Client: The target is UPF0102 protein LY60_00776 from Bacillota, possibly just one domain of it: MDHKNKGYEYEKIAEKYLMENNFIVKHKNFLCRLGEIDIIAEKDGVTHFIEVKGRINTKNGYPREAVTPYKQRRIISAAKYYLMQIGRDDIFCQFDVVEIIKEENSINIVENAFWLSS

The starting nanobody, numbered sequentially rather than by an antibody scheme, is: QVQLQESGGGLVQAGGSLRLSCAASGHTFSINNIGWFRQAPGKEREFVGAIIWKKGTTSYADSVKDRFTISRDNAKNTVYLEMNNLKPEDTAVYYCAALRDPLSPFDRAGGYDYWGQGTQVTVSS

The two are predicted to dock like this:
Amino acid sequence: MDHKNKGYEYEKIAEKYLMENNFIVKHKNFLCRLGEIDIIAEKDGVTHFIEVKGRINTKNGYPREAVTPYKQRRIISAAKYYLMQIGRDDIFCQFDVVEIIKEENSINIVENAFWLSS
Amino acid sequence: QVQLQESGGGLVQAGGSLRLSCAASGHTFSINNIGWFRQAPGKEREFVGAIIWKKGTTSYADSVKDRFTISRDNAKNTVYLEMNNLKPEDTAVYYCAALRDPLSPFDRAGGYDYWGQGTQVTVSS
């Protein structure tokens, strides 16, 4: 399975969905040594760190169920780096998953799909 | 460490207004945001809204959006919750809380480090 080719397609779909829902996309494919974030977007004073997941259907579970603890830690690490890089700051943040299921023609944002565990 | 004290609770008629205060002391520099939560009898603590300590940006739960306003008095280290058009379902103990790490979930009680003692708000019909 060529996950990377479908990942690019899903990321384009997610970006369009976010813009249609009044998000301001700040970064795509934000990378640092410790991790990566598919999309960083802002809406209503909240910064959203977004993982994009797509599947053809739900036979193997929902896309949000595929964000492993390892992947979550990498996204959180990249978010820490992003905050440091922008000199920032006191902001509201959350970690979301944009779910895309092609056979259902569904696109949903799952807000607060994971967070920094103490 | 941060200490928080709520005040301003009481009994109010439906449709009325009330302003709560949350006074912060101690290491207030470390605060990312102040959140307001409420807990009705037999229910779990519910997010009401939050304000970024330094910048004043606010976020509200949908159930109170347009009726509640959070503000901060920069000189007094005090956050206010103005509640307008109150309804009986707003009856609860109201808590303020302080969150230090912006990557902790600001809209969930489990993300918060310091809590006040709470103040009772009762809205009669």
């Amino acid at each position: 399975m060529d996950h990377k080719n479908k990942g690019y397609e899903y990321e384009k779909i997610a970006e369009k969905y976010l813009m249609e829902n009044n998000f301001i996309v700040k970064h795509k494919n934000f990378l640092c040594r410790l991790g990566e974030i598919d999309i960083i977007a802002e809406k209503d004073g909240v910064t959203h760190f977004i993982e994009v997941k797509g599947r053809i259907n739900t036979k193997n579970g929902y896309p949000r169920e595929a964000v492993t603890p390892y992947k979550q830690r990498r996204i959180i690490s990249a978010a820490k780096y992003y905050l440091m890089q922008i000199g920032r700051d006191d902001i509201f943040c959350q970690f979301d998953v944009v779910e895309i299921i092609k056979e259902e023609n569904s696109i949903n944002i799952v807000e607060n799909a994971f967070w920094l565990s103490s | 460490q941060v200490q928080l004290q709520e005040s301003g609770g009481g009994l109010v008629q439906a449709g009325g207004s009330l302003r709560l205060s949350c006074a912060a002391s101690g290491h207030t520099f470390s605060i990312n945001n102040i959140g307001w939560f409420r807990q009705a009898p037999g229910k779990e603590r519910e997010f009401v809204g939050a304000i970024i300590w330094k910048k004043g940006t606010t976020s509200y739960a949908d159930s109170v959006k347009d009726r509640f306003t959070i503000s901060r008095d920069n000189a007094k280290n005090t956050v206010y919750l103005e509640m307008n058009n109150l309804k009986p379902e707003d009856t609860a103990v109201y808590y303020c809380a302080a969150l230090r790490d912006p990557l902790s979930p600001f809209d969930r009680a489990g993300g918060y480090d310091y809590w006040g003692q709470g103040t009772q708000v009762t809205v009669s019909s």

Where does it sit?

Consultant: Every structure and binding outcome here comes from computation, not experiment. The binder's CDR1 and CDR2 meet the target loop at Asp90, Ile91 and Phe92. CDR3 reaches a helix bearing Ala79, Lys80 and Leu83, strand residues Val46, Cys93 and Phe95, and the tail at Asn112, Trp115 and Leu116. Each variant is compared with the template, the best design so far.

Client: Does Ile52→Pro in CDR2 loosen the binder's hold?

Consultant: Yes, the predicted hold is reduced. Isoleucine lies against the target's Asp90, Ile91 and Phe92, while proline reaches only Phe92. Its compact ring probably covers too little of that loop.

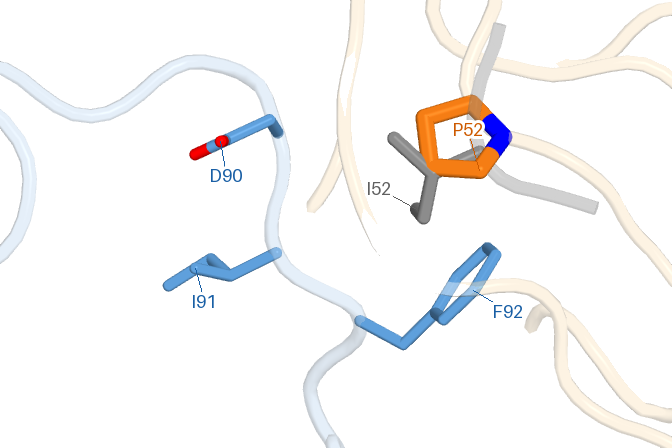
Ile52→Pro beside target Asp90, Ile91 and Phe92, with the old side chain gray, the new one orange and target residues blue. In every panel, a dashed line is a polar contact in that particular model; a bond that most other predictions lack is treated as absent in the text.

Client: Would I regret ordering Thr57→Val, Pro102→Tyr and Arg108→Ser together?

Consultant: Probably; predicted binding gets far worse, with no reliable pose. In the template, CDR2's Thr57 grazes the target, while in CDR3 Pro102 meets target Leu83 and Arg108 meets Asn112 and Trp115. Tyrosine may crowd the helix, or serine fall short of the tail, but neither is isolated.

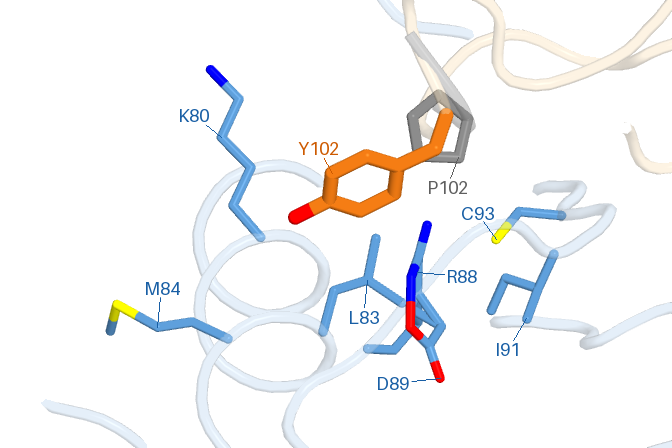
Pro102→Tyr, laid onto the template's pose, near target Lys80, Leu83, Asp89 and Ile91.

Client: With Pro102→Ile alone, would the binder hold more firmly?

Consultant: No, about as firmly in the model. Isoleucine keeps target Leu83 and adds Asp89, Ile91 and Cys93, but binder Leu103 loses Leu116 and Arg108 loses Trp115. The gains and losses may cancel, and the template stays.

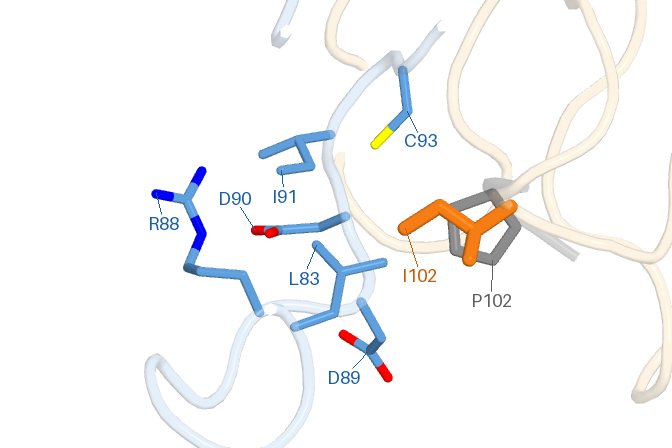
Pro102→Ile among target Leu83, Asp89, Ile91 and Cys93.

Client: Does Leu103→Phe in CDR3 reduce binding?

Consultant: Yes, predicted binding falls. Leucine nestles among the target's Ala79, Lys80, Leu83, Cys93, Phe95 and Leu116. Phenylalanine keeps all but Leu116, and a new salt bridge from binder Lys65 to target Asp44 does not compensate. A flat ring seems to fit this largely nonpolar pocket less well.

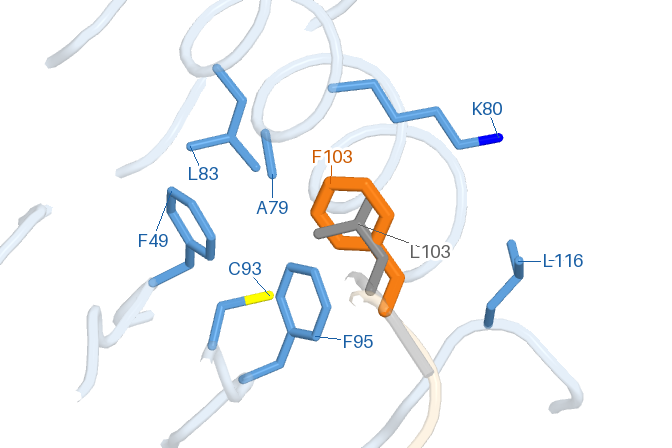
Leu103→Phe among target Ala79, Lys80, Leu83, Phe95 and Leu116.

Client: Would Asn33→Arg in CDR1 be a step backward?

Consultant: Yes, predicted binding worsens sharply. Arginine keeps asparagine's contact with target Phe92 and adds a hydrogen bond to the Ile91 backbone, but binder Leu103 loses Cys93 and Leu116. Accommodating the long side chain may unsettle CDR3.

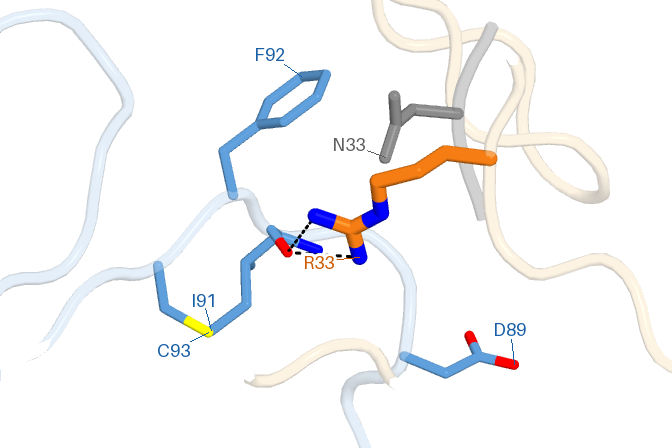
Asn33→Arg near target Asp89, Ile91, Phe92 and Cys93.

Client: Does Asn33→Gly weaken the hold?

Consultant: Yes, the predicted hold is far weaker, and no dependable pose emerges. Glycine removes the side chain that meets target Phe92 and makes the backbone more flexible. Since arginine also fares badly, asparagine's moderate size may help shape the binding surface.

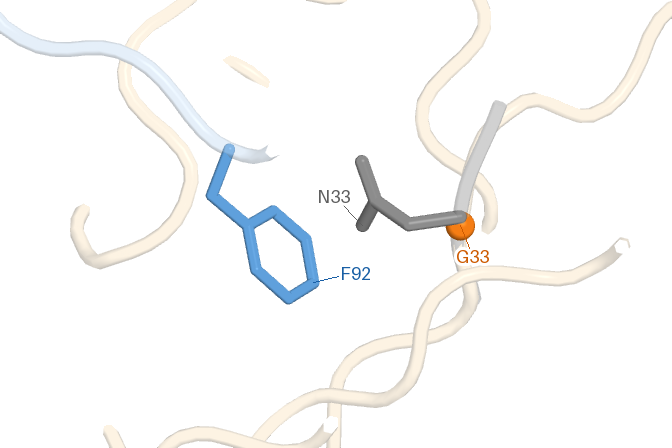
Asn33→Gly beside target Phe92.

Client: Would I regret ordering Asn32→Tyr, Ile52→Phe and Leu103→Trp together?

Consultant: Probably; predicted binding is much worse, and the model cannot place the binder with confidence. In the template, Asn32 hydrogen-bonds to the target's Ile91 backbone, Ile52 covers that loop and Leu103 fills the pocket. These larger rings could overcrowd the interface, though none can be singled out.

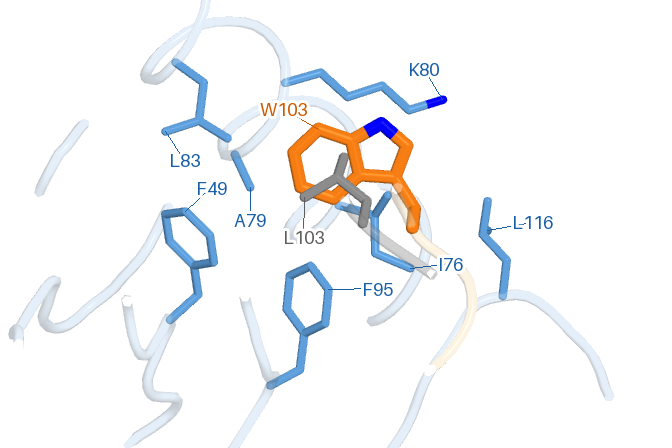
Leu103→Trp among target Phe49, Ile76, Leu83, Phe95 and Leu116.

Client: With Asp101→Asn in CDR3, would the hold be firmer?

Consultant: No, it is predicted to be far less firm, with no trustworthy pose. Aspartate only brushes target Leu116, so the contacts don't explain this. Its charge might help maintain CDR3's shape.

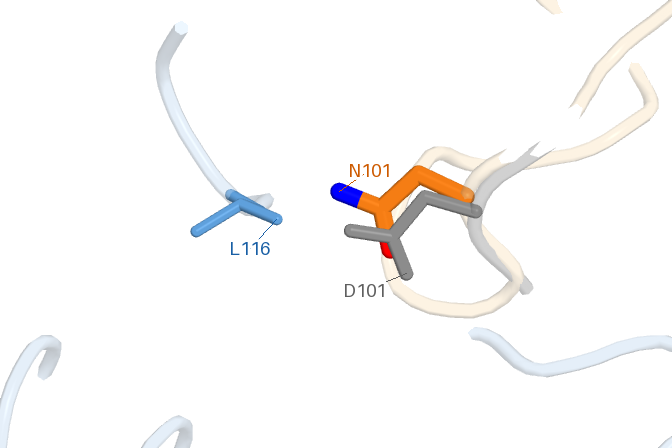
Asp101→Asn, laid onto the template's pose, near target Leu116.

Client: Does Ser104→Arg in CDR3 reduce binding?

Consultant: No, it increases predicted binding, and this variant becomes the template. Serine has no lasting target contact, whereas arginine rests against Leu116. Binder Leu103 also gains a backbone-to-backbone hydrogen bond with Leu116. Arginine's long carbon stem plausibly steadies the tail against CDR3.

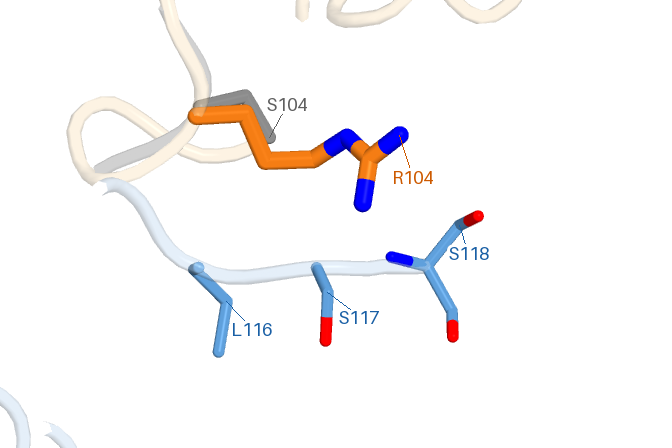
Ser104→Arg beside target Leu116, Ser117 and Ser118.

Client: Would combining Ile52→Val, Leu103→Ile and Arg104→Ile be a step backward?

Consultant: Yes, a large one in the predictions. Val52 keeps the same target partners, but Ile103 loses Cys93, Leu116 and the backbone hydrogen bond, and Ile104 meets Trp115 instead of Leu116. Branching next to the backbone may spoil CDR3's fit to the tail, though the substitutions aren't separated.

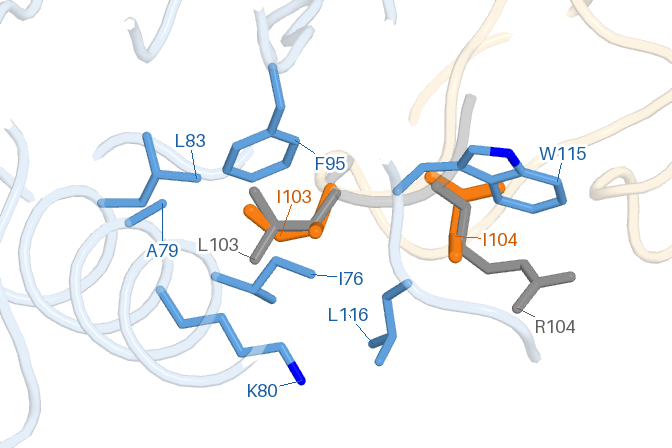
Leu103→Ile and Arg104→Ile near target Leu83, Phe95, Trp115 and Leu116.

Client: Does Phe106→Ile in CDR3 loosen the hold?

Consultant: Yes, the predicted hold drops steeply, and the pose becomes uncertain. Phenylalanine lies against the target's Val46, Phe92 and Cys93. Isoleucine is also hydrophobic, so the ring's breadth and shape probably matter.

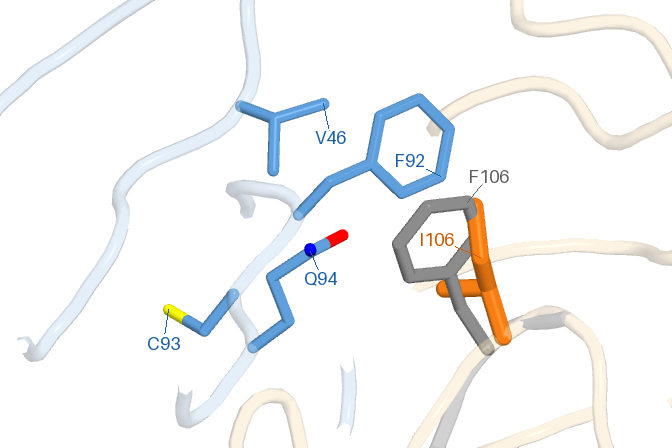
Phe106→Ile near target Val46, Phe92, Cys93 and Gln94.

Client: Would I regret ordering Ile51→Arg, Thr58→Leu and Phe106→Arg together?

Consultant: Probably; predicted binding is far worse, without a convincing pose. CDR2's Ile51 and Thr58 only skim target Phe92 in the template. Replacing Phe106 with a charge at a nonpolar patch is a plausible cause, but the other substitutions could contribute.

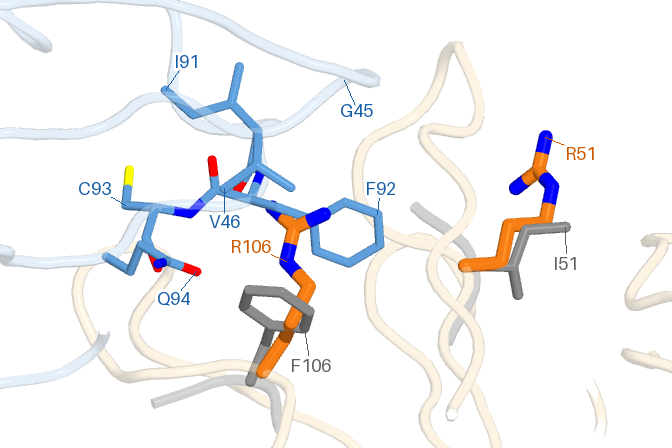
Phe106→Arg and Ile51→Arg, laid onto the template's pose, near target Val46, Phe92 and Cys93.

Client: With Lys55→Arg in CDR2, would the binder hold more firmly?

Consultant: No, the predicted hold is about the same, so lysine stays. Lysine grazes target Asp90. Arginine makes fuller contact there but approaches the target's positive Arg88, and repulsion may offset the gain.

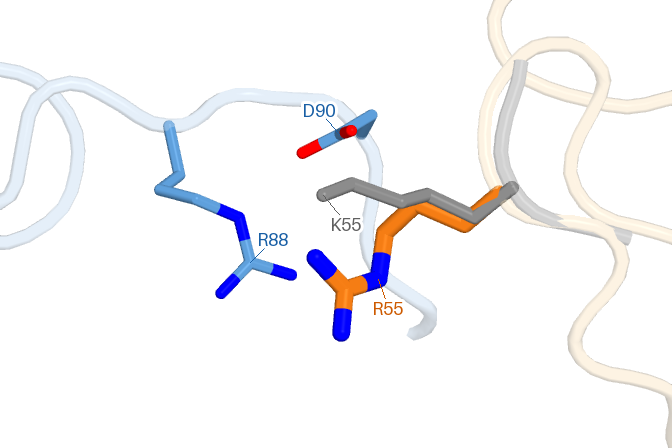
Lys55→Arg near target Arg88 and Asp90.

Client: Do Asn33→Phe, Ser59→Ile and Arg108→Val together reduce binding?

Consultant: Yes, predicted binding falls greatly, and the pose shifts. Binder positions 33 and 59 leave target Phe92 for Trp115, which Phe33 only brushes. Position 108 swaps light contact with Asn112 and Trp115 for light contact with Ser118, and binder Leu103 loses Leu83 and Leu116. The added hydrophobic surface may favor a different, poorer placement.

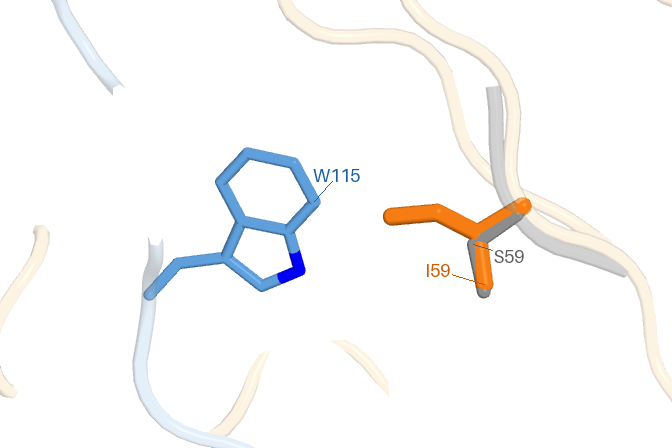
Ser59→Ile near target Trp115, with the old binder laid onto the new pose.

Client: Would combining Asn32→Lys, Pro102→Ile and Gly110→Glu be a step backward?

Consultant: No, a predicted step forward, making this the template. Lys32 trades contact with target Asp90 and a hydrogen bond to the Ile91 backbone for a salt bridge with Asp89. Ile102 settles against Leu83, Asp89 and Cys93, where proline makes only glancing contacts in the preceding template. CDR3's Glu110 meets Trp115, whereas glycine has no steady partner.

Elsewhere, binder Asp101 now rests on target Leu116, while Asn33 loses Phe92, Lys54 loses Asp90 and Leu103 loses Cys93. Charge pairing and broader packing may outweigh those losses. Pro102→Ile alone is neutral on the starting design, and no single substitution can take the credit.

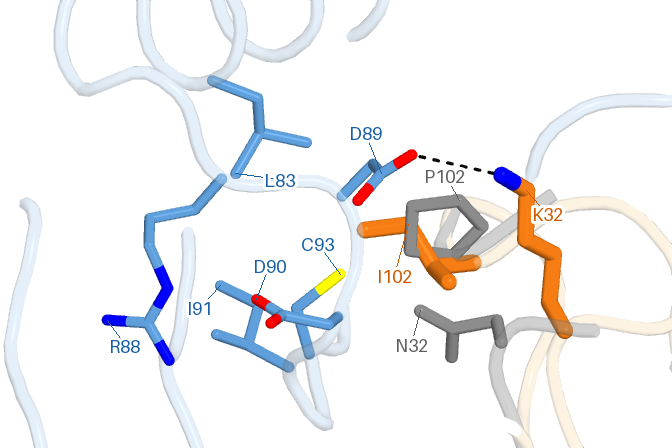
Pro102→Ile and Asn32→Lys near target Leu83, Asp89, Asp90, Ile91 and Cys93.

Client: Does Ala50→Asn in CDR2 weaken the hold?

Consultant: Yes, the predicted hold is reduced. Both residues touch target Phe92, so the contacts don't reveal why. A larger, polar amide may sit less comfortably against that ring.

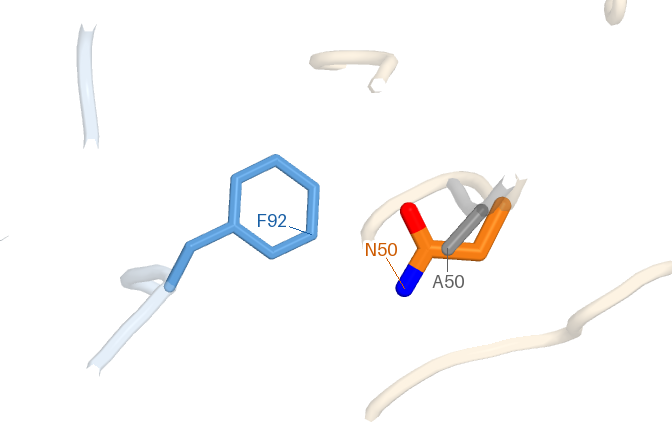
Ala50→Asn beside target Phe92.

Client: Which design comes out best?

Consultant: The one carrying Asn32→Lys, Pro102→Ile, Ser104→Arg and Gly110→Glu, predicted to bind far better than the start, with a confidently modelled interface: QVQLQESGGGLVQAGGSLRLSCAASGHTFSIKNIGWFRQAPGKEREFVGAIIWKKGTTSYADSVKDRFTISRDNAKNTVYLEMNNLKPEDTAVYYCAALRDILRPFDRAEGYDYWGQGTQVTVSS

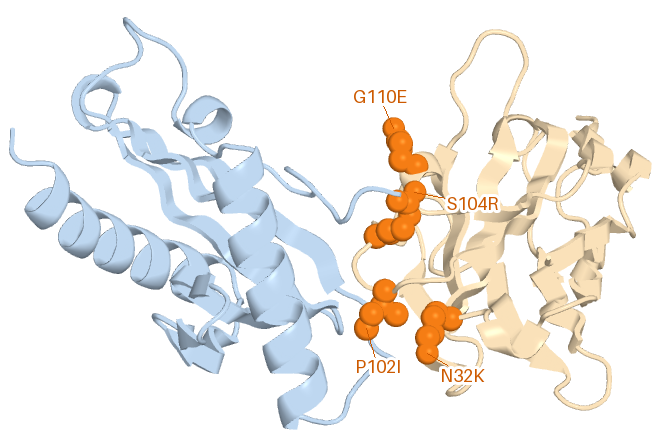
The whole final complex, with the target pale blue, the binder pale orange and side chains that differ from the start as orange spheres.

Client: So what does this target want from a binder?

Consultant: The predictions favor a closely fitted nonpolar core: binder Leu103 in the pocket by target Leu83 and Phe95, aromatic Phe106 against Val46 and Phe92, and Ile52 and small Ala50 around Phe92.

At the edges they favor long side chains. Binder Arg104 lies along target Leu116 and, in the final model, hydrogen-bonds to its backbone and to Ser118. Binder Lys32 and Lys55 pair with Asp89 and Asp90, Ile102 meets Leu83, and Glu110 meets Trp115, though positions 32, 102 and 110 are supported only as a group.

The predictions also favor keeping binder Asn33 and Asp101, despite their modest contacts. They argue against proline at 52, an aromatic ring at 103, losing the ring at 106 and an amide at 50. Above all, they caution against gaining a local contact at the cost of CDR3's grip on target Leu116.